# Tuning an antibody against an RNA polymerase sigma subunit

The starting design is an antibody Fv, a pair of heavy and light variable domains, set against RNA polymerase subunit sigma from Actinomycetes. The target sequence may represent one domain of that protein.

Target: MQRIVTLANAERAKAGCSPLRVNSRVQAAAQAHADDMAARNYYDHTSPDGSSAGDRMKRAGYRPGAWGENIHKSPKDPDTAMRDWMKSPGHRANILNCGYKDFGVGVNLSGNGPWWVQNFATKL

Starting design: VH: QVQLVQSGAEVKKPGASVKVSCKASGYDFNEGRIHWVRQAPGQGLEWMGYIFPNFGVAKYNEKFRGKATMTSDTSASTAYMELSSLRSDDTAVYYCARPSESSDGLAYWGQGTTVTVSS VL: DIVMTQSPSTLSASVGDRVTITCKASQDIFILLAWYQQKPGKAPKLLISDAYILESGVPSRFSGSGSGTEFTLTISSLQPDDFATYFCQQYFSSPYTFGQGTKLEIK

Co-folded model of the target and the binder:
Amino acid sequence: MQRIVTLANAERAKAGCSPLRVNSRVQAAAQAHADDMAARNYYDHTSPDGSSAGDRMKRAGYRPGAWGENIHKSPKDPDTAMRDWMKSPGHRANILNCGYKDFGVGVNLSGNGPWWVQNFATKL
Amino acid sequence: QVQLVQSGAEVKKPGASVKVSCKASGYDFNEGRIHWVRQAPGQGLEWMGYIFPNFGVAKYNEKFRGKATMTSDTSASTAYMELSSLRSDDTAVYYCARPSESSDGLAYWGQGTTVTVSS
Amino acid sequence: DIVMTQSPSTLSASVGDRVTITCKASQDIFILLAWYQQKPGKAPKLLISDAYILESGVPSRFSGSGSGTEFTLTISSLQPDDFATYFCQQYFSSPYTFGQGTKLEIK
């Protein structure tokens, strides 16, 4: 979702952070998690097999040194999802962590959602 | 809002078993993990494991494998932890807890269930 | 198992003091650490997640820092409500172990 990338980097610019760069492998991990949460109807950073966001990025071929994840369910548009994340201290802190360099967004618009995932990372 | 309400205190004899319940409300119980944490009298916190209610899949701290059995009833929005072959050193407060929406920090806690094992 | 060691075990302080509690991990846990406050007879309360992220509703006088193996919880100006026991917990790998606790007492 290009809109989520644009909005996240606007908030980072206000905080004095460099912009996040979309990484295709981080993006694939984020999208896979959004799809899995939708398909299996769960809402958790941990997949049912016990995998973390870091494990999912490794599976996608990215070597994370540092990583973070935001998830959200129910917002029907990216502006609402970003607004809700920025209101939440934990979610906001991930977006405003200047140490993260790579980014990926997953979106699943299934009727039991929508489902939103942000993955943040720095290469190992 | 998210609430976790646990069953009441239990007094048991050595060798018995006990099943502690944790009823969830304010969110979709099927969505995520319920953790169990114990605290012996005057002691610190010990992580026991978690269950994914929707899948019935549990992960145990090895220390409690064979002692604790974690189950759930999704139709009742309730997680359970059964302790078997009780000993006096199983005397503790047992908490259920749920992770934060932004991390794996345990943001929501039940009130605790005191289990006392005495001869 | 990752051992989490807190220091000090007990800390006496006065209202208004700056207080620092340390948690040391036996191996690198990145930032995957939480801090909890517990009062007698009550469930723990999450204060800080991911080493530095303040939980909603927690006063701004609380802060966390650290990564890797050494972490600190700081209370910038101690209030009467802050006298409690504090625990760290790692969630880098199972089992998700807690520190032994730090009791913060009124001087």

Every structure here is computed, and every statement about binding is a prediction from a modeled interface, not a measurement. Residues are numbered sequentially along each chain, without an antibody numbering scheme, and those marked heavy or light belong to the binder.

The heavy chain sits along the target's stretch from Arg40 to Pro48, which is mostly loop. Heavy Glu31 makes a backbone-to-backbone hydrogen bond with target Tyr43, while heavy Arg33 forms a salt bridge with target Asp44 and a hydrogen bond with target Thr46. Heavy Phe52 and Phe55 lay their rings against the same stretch, and heavy Ser102 meets a target helix at Gly90 and His91. Light Ile53 rests on that helix too, and light Phe30 and Leu32 cover a target strand at Ala66 and Trp67.

Each candidate is made from, and compared with, the best design so far, called the working design.

## 1. Heavy position 31

With methionine in place of heavy Glu31, predicted affinity climbs. The swap gives up a salt bridge to target Lys73 but preserves the backbone hydrogen bond with target Tyr43. Methionine's flexible, nonpolar side chain settles against the target's Asn41, Tyr42, Tyr43, Lys73 and Trp115, and this broader packing probably outweighs the lost charge pair. Met31 joins the working design.

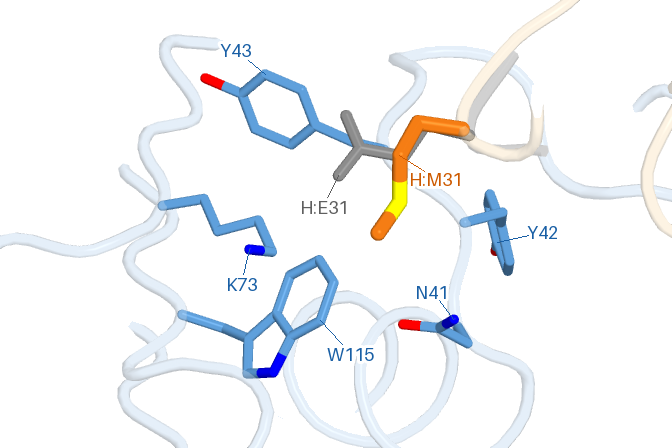
Methionine (orange) in place of heavy Glu31 (gray), with target Asn41, Tyr42, Tyr43, Lys73 and Trp115 in blue. Throughout, dashed lines are the polar contacts of just the one model drawn; the discussion ignores those that don't recur across predictions.

## 2. Heavy position 102

Aspartate in place of heavy Ser102 is expected to leave the binder far less able to bind. Serine fits against target Gly90 and His91, whereas the candidate cannot be placed reliably, so its contacts are unknown. A larger, charged group may be costly to strip of water so close to the helix. Ser102 stays.

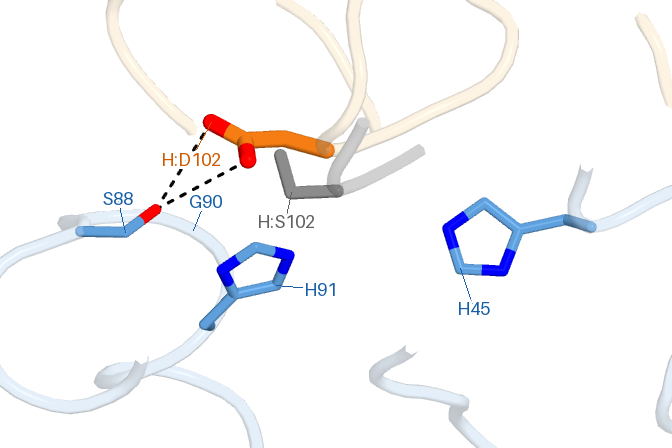
Aspartate in place of heavy Ser102, with target His45, Ser88, Gly90 and His91.

## 3. Light position 32

The modeled complex suggests that lysine in place of light Leu32 tightens binding. Both side chains lie against target Trp67, so the contacts alone do not explain the gain. Lysine can rest its hydrocarbon stem on an aromatic ring while leaving its charged tip free for water or polar partners, which may suit this spot. Lys32 is carried forward.

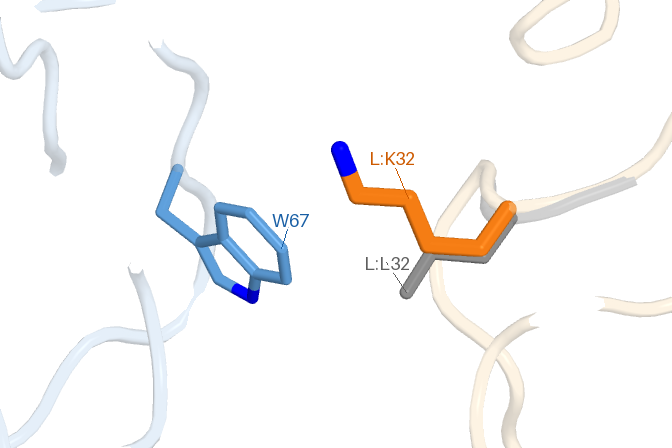
Lysine in place of light Leu32, with target Trp67.

## 4. Heavy position 54

Carrying glutamate in place of heavy Asn54, the binder is predicted to bind far worse. In the working design, asparagine hydrogen-bonds to the backbone of target Asn41, but glutamate only grazes that residue and target Arg40. A carboxylate cannot donate a hydrogen bond as an amide can, which plausibly accounts for the loss despite the positive charge nearby. The swap is dropped.

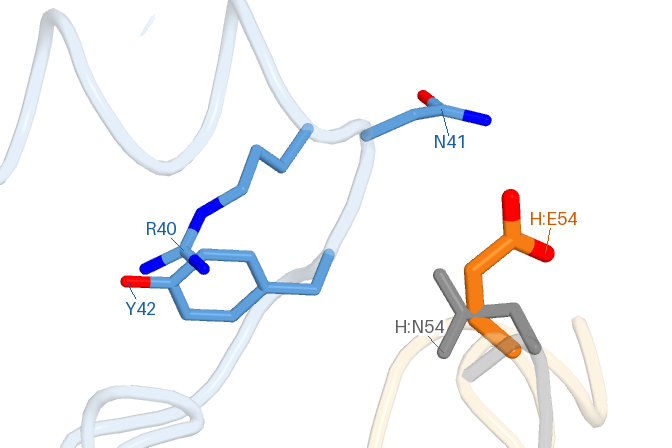
Glutamate in place of heavy Asn54, with target Arg40, Asn41 and Tyr42.

## 5. Heavy position 52 and light position 54

With glycine in place of heavy Phe52 and threonine in place of light Leu54, computed affinity falls sharply. The phenylalanine covers target Asp44, Ser47 and Pro48, while the leucine merely brushes target Pro89. The candidate yields no trustworthy arrangement of the complex. Removing the ring seems the likelier cause, but the paired swaps cannot be separated, and neither is kept.

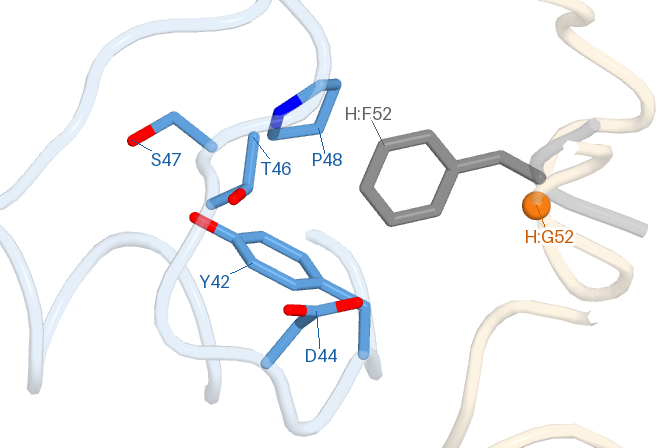
Glycine in place of heavy Phe52, with target Tyr42, Asp44, Thr46, Ser47 and Pro48.

## 6. Heavy position 55

Aspartate in place of heavy Phe55 is expected to leave the binder much less able to bind. The ring lies against target Arg40, Tyr42 and Pro48, whereas aspartate hardly reaches the proline. Neighbors shift too: heavy Met31 loses target Lys73, and heavy Arg33 stops packing against target Asp44 and trades its hydrogen bond to target Thr46 for bonds to the backbone of target Thr46 and Ser47. A short acid apparently cannot replace a broad nonpolar face. Phe55 stays.

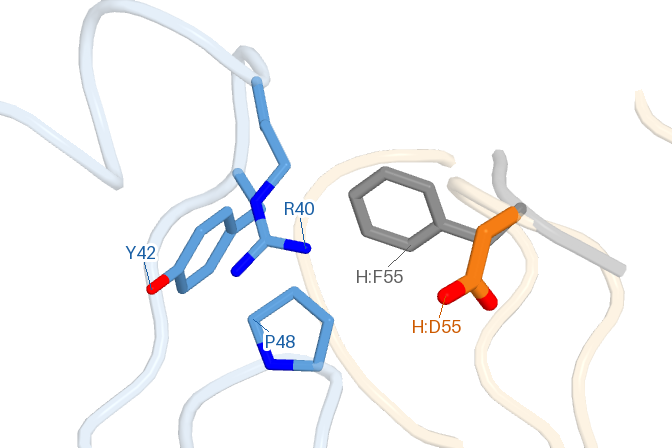
Aspartate in place of heavy Phe55, with target Arg40, Tyr42 and Pro48.

## 7. Heavy position 50

The model suggests that phenylalanine in place of heavy Tyr50 loosens binding. Tyrosine skims target Thr46 and Gly50, and without the hydroxyl only the faint touch on the threonine remains. Such marginal contacts do not readily explain the decline. The working design keeps Tyr50.

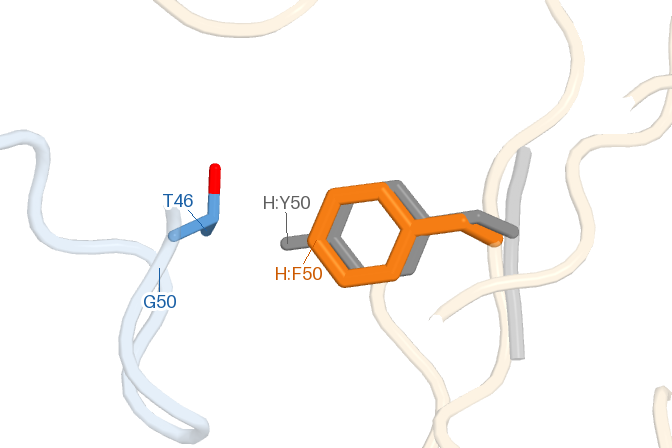
Phenylalanine in place of heavy Tyr50, with target Thr46 and Gly50.

## 8. Heavy position 52

Carrying asparagine in place of heavy Phe52, the binder is predicted to bind far worse. The ring that covers target Asp44, Ser47 and Pro48 is gone, and the binder's placement becomes uncertain. This time the position changes alone, supporting the inference that the target loop needs a large packing surface that a small polar amide cannot supply. Phe52 stays.

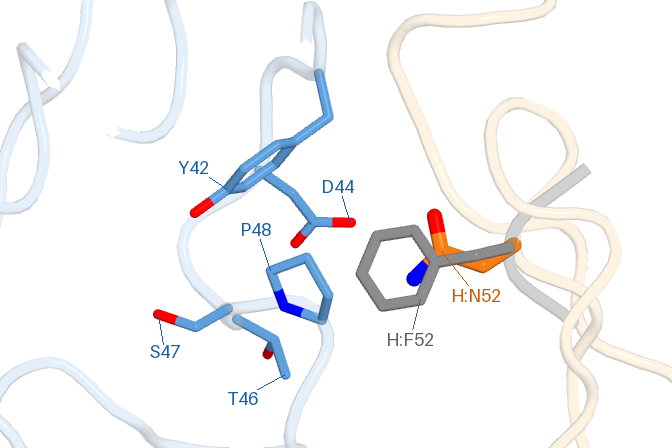
Asparagine in place of heavy Phe52, with target Tyr42, Asp44, Thr46, Ser47 and Pro48.

## 9. Heavy position 101

With glycine in place of heavy Glu101, predicted affinity drops. Both residues hydrogen-bond through their backbone to target His45, so no lost contact accounts for the result. Glycine allows more backbone motion, which may make this antibody loop costlier to hold in its bound shape. The swap is set aside.

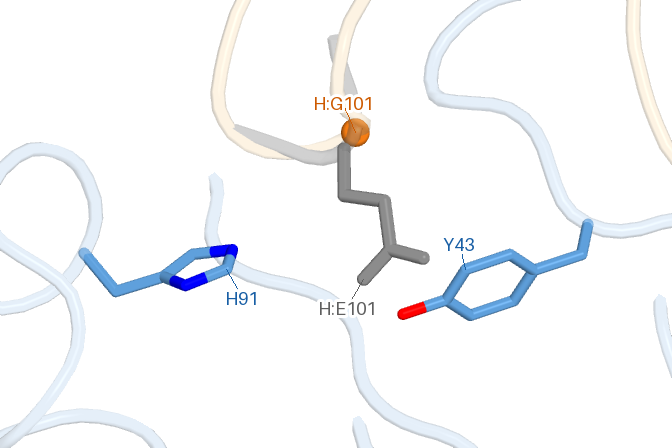
Glycine in place of heavy Glu101, with target Tyr43 and His91.

## 10. Heavy position 104

Glutamate in place of heavy Asp104 is expected to leave the binder about as able to bind as before. The longer side chain gains a hydrogen bond to target Thr46 but still holds a negative charge near target Asp44. The new bond may do little more than replace one to water. Asp104 remains.

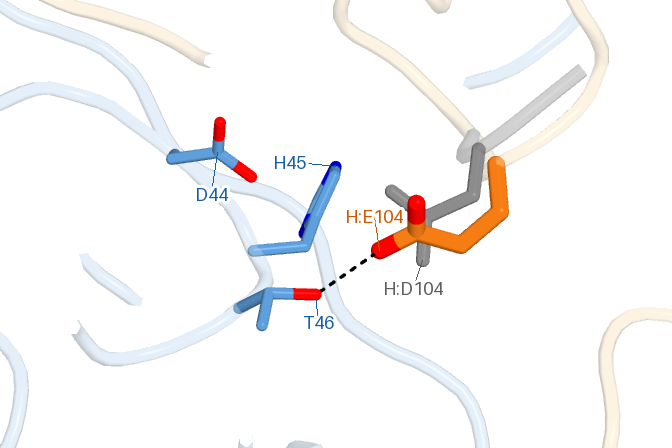
Glutamate in place of heavy Asp104, with target Asp44, His45 and Thr46.

## 11. Light positions 31 and 32

Modeling suggests that tryptophan in place of light Ile31, with methionine in place of light Lys32, greatly loosens binding. Beforehand, the isoleucine just reaches target Tyr100 and the lysine rests on target Trp67. Afterward, there is no dependable structure to inspect. Tryptophan may crowd the site, or the lysine may be missed, but neither swap can be singled out. Both are dropped.

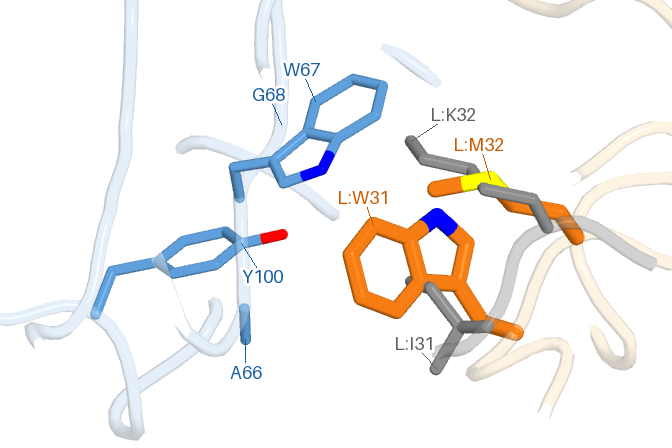
Tryptophan in place of light Ile31 and methionine in place of light Lys32, with target Ala66, Trp67, Gly68 and Tyr100.

## 12. Heavy position 54 and light position 53

Carrying arginine in place of heavy Asn54 and valine in place of light Ile53, the binder is predicted to bind far better. Arginine, a hydrogen-bond donor like asparagine, keeps the bond to the backbone of target Asn41 and adds packing against that residue. The smaller valine stays on target Ala93 while exchanging target Gly90 for Pro89.

Elsewhere, heavy Met31 loses touch with target Lys73, and heavy Phe52 with target Ser47. A better fit at one or both swapped sites presumably outweighs these losses, though the credit cannot be divided. Both swaps enter the working design.

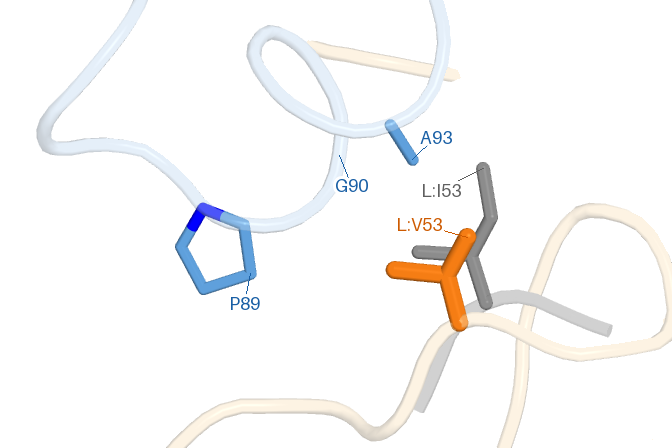
Valine in place of light Ile53, with target Pro89, Gly90 and Ala93.

## 13. Heavy position 102

With aspartate in place of heavy Ser102, now in the updated working design, computed affinity declines. Aspartate hydrogen-bonds to target Ser88 and still meets target Gly90, but gives up serine's packing against target His91. Light Lys32 also loses a hydrogen bond that it makes to the backbone of target Trp67 in the working design. The added bond seems too little to pay for accommodating the acid, and Ser102 stays.

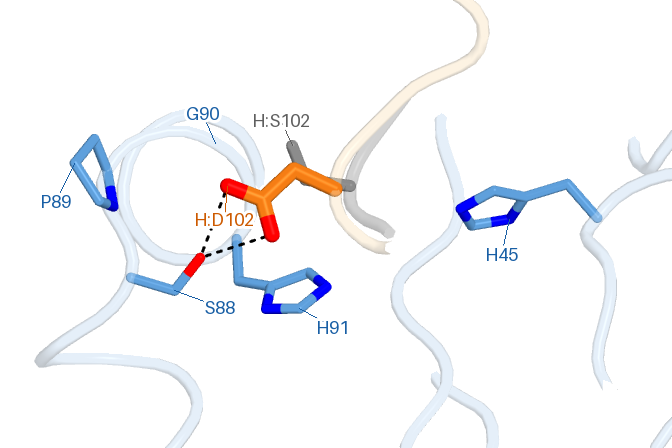
Aspartate in place of heavy Ser102, with target His45, Ser88, Pro89, Gly90 and His91.

## 14. Heavy positions 34 and 101

Leucine in place of heavy Ile34, with proline in place of heavy Glu101, is expected to leave binding about the same. Neither residue at position 34 holds a lasting target contact. Proline preserves the backbone hydrogen bond to target His45, though not the packing glutamate now makes against target Tyr43. Read beside the glycine candidate, this hints that backbone restraint matters more here than charge. Neither swap is adopted.

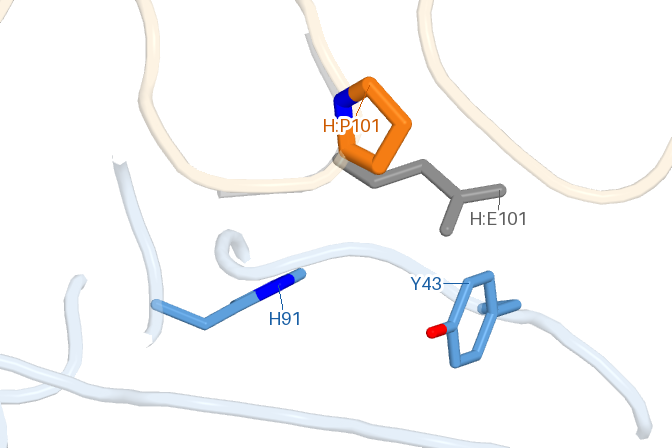
Proline in place of heavy Glu101, with target Tyr43 and His91.

## 15. Heavy positions 102 and 104

The modeled complex suggests that aspartate in place of heavy Ser102, with leucine in place of heavy Asp104, loosens binding. Leucine removes the negative charge beside target Asp44 and leans on target His45. The new aspartate bonds to target Ser88 and contacts target Gly90 and His91. These contacts look favorable and do not explain the outcome. Since aspartate alone also lowers predicted affinity, it is the probable liability, and leucine does not rescue it. Both are dropped.

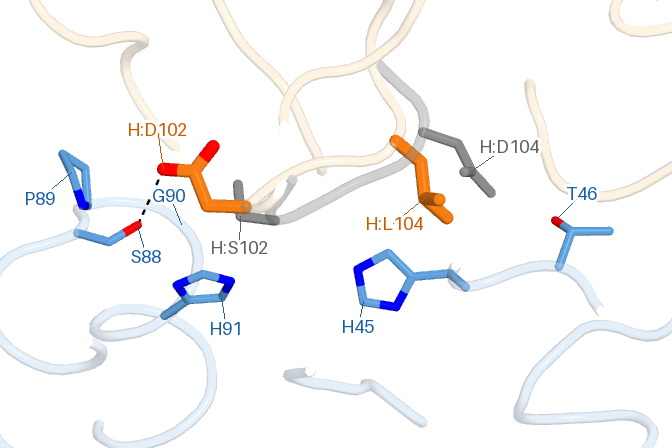
Aspartate in place of heavy Ser102 and leucine in place of heavy Asp104, with target His45, Thr46, Ser88, Gly90 and His91.

## 16. Light position 55

Carrying glutamine in place of light Glu55, the binder is predicted to bind much like the working design. Neither side chain consistently reaches the target, which probably explains why removing the charge matters little. Light Tyr52 loses its hydrogen bond to the backbone of target Ala93 without an evident net cost. Glu55 remains.

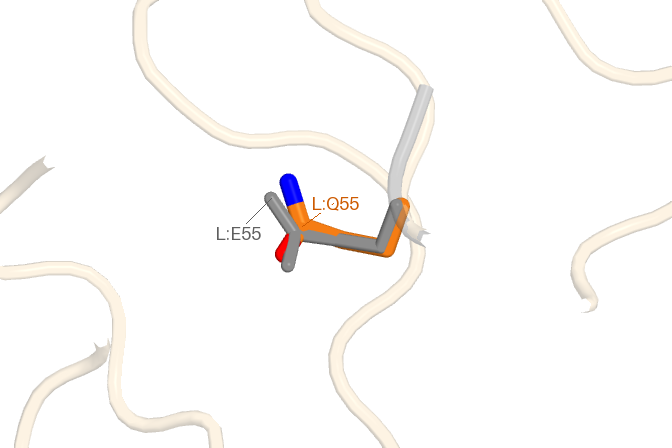
Glutamine in place of light Glu55, with no target residue near enough to draw.

## 17. Light positions 53 and 56

With tyrosine in place of light Val53 and glycine in place of light Ser56, predicted affinity falls steeply. Tyrosine keeps target Ala93, loses target Pro89, packs against target Asn94 and hydrogen-bonds to it and target Asn97. Position 56 has no persistent target contact either way.

The surroundings rearrange. Light Tyr52 loses its packing and hydrogen bond at target Ala93, light Phe30 leaves target Tyr100 for Gly65 and Leu124, and heavy Glu101 gains a backbone hydrogen bond to target His91. Tyrosine's bulk may displace the light chain, or glycine may slacken the loop. Neither swap is kept.

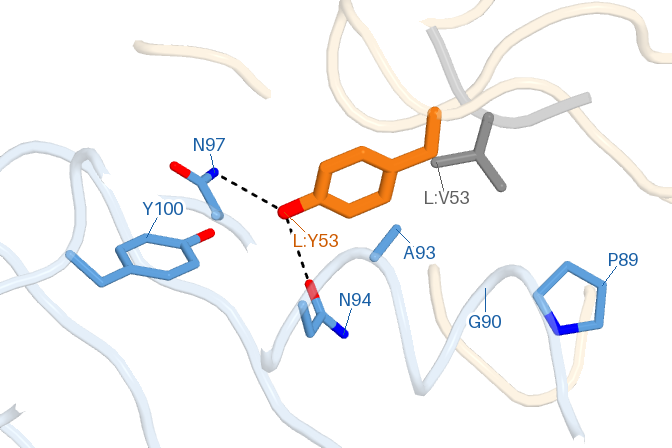
Tyrosine in place of light Val53, with target Pro89, Gly90, Ala93, Asn94, Asn97 and Tyr100.

## The final design and what the target wants

Candidate 12 is the best overall and is predicted to bind far better than the starting design. It carries heavy Met31 and Arg54 with light Lys32 and Val53.

Final design: VH: QVQLVQSGAEVKKPGASVKVSCKASGYDFNMGRIHWVRQAPGQGLEWMGYIFPRFGVAKYNEKFRGKATMTSDTSASTAYMELSSLRSDDTAVYYCARPSESSDGLAYWGQGTTVTVSS VL: DIVMTQSPSTLSASVGDRVTITCKASQDIFIKLAWYQQKPGKAPKLLISDAYVLESGVPSRFSGSGSGTEFTLTISSLQPDDFATYFCQQYFSSPYTFGQGTKLEIK

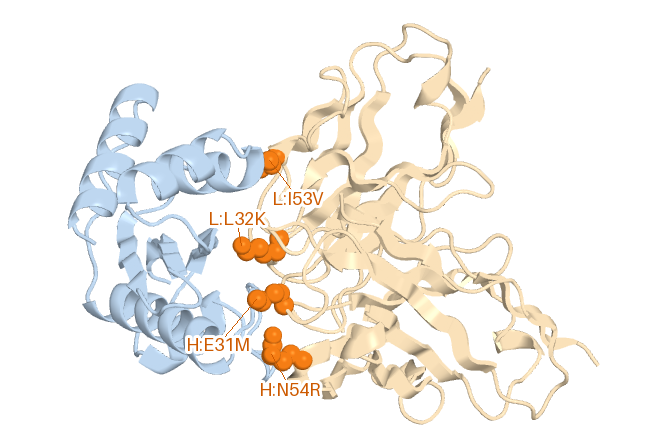
The whole final complex, with the target pale blue, the binder pale orange and the side chains that differ from the start as orange spheres.

Along the target's Arg40 to Pro48 stretch, the predictions favor broad packing supported by backbone hydrogen bonds. That means a flexible nonpolar side chain at heavy 31, aromatic rings at heavy 52 and 55, tyrosine at heavy 50 and a hydrogen-bond donor at heavy 54. Heavy Arg33 supplies the salt bridge to target Asp44, although no candidate tests it.

Near the target helix, they favor a small neutral serine at heavy 102 and a residue less flexible than glycine at heavy 101. On the light chain, they favor lysine at position 32 against target Trp67 and a compact nonpolar residue at position 53, where valine is tested only alongside heavy Arg54. Conservative swaps at heavy 104 and light 55 make little predicted difference.

The predictions disfavor shrinking the rings at heavy 52 or 55 and placing acids at heavy 54, 55 or 102. They also caution against bulky aromatics at light 31 or 53, though that evidence comes only from paired swaps. On this target, an added hydrogen bond does not by itself bring a predicted gain, so the safer course is to preserve the surrounding packing.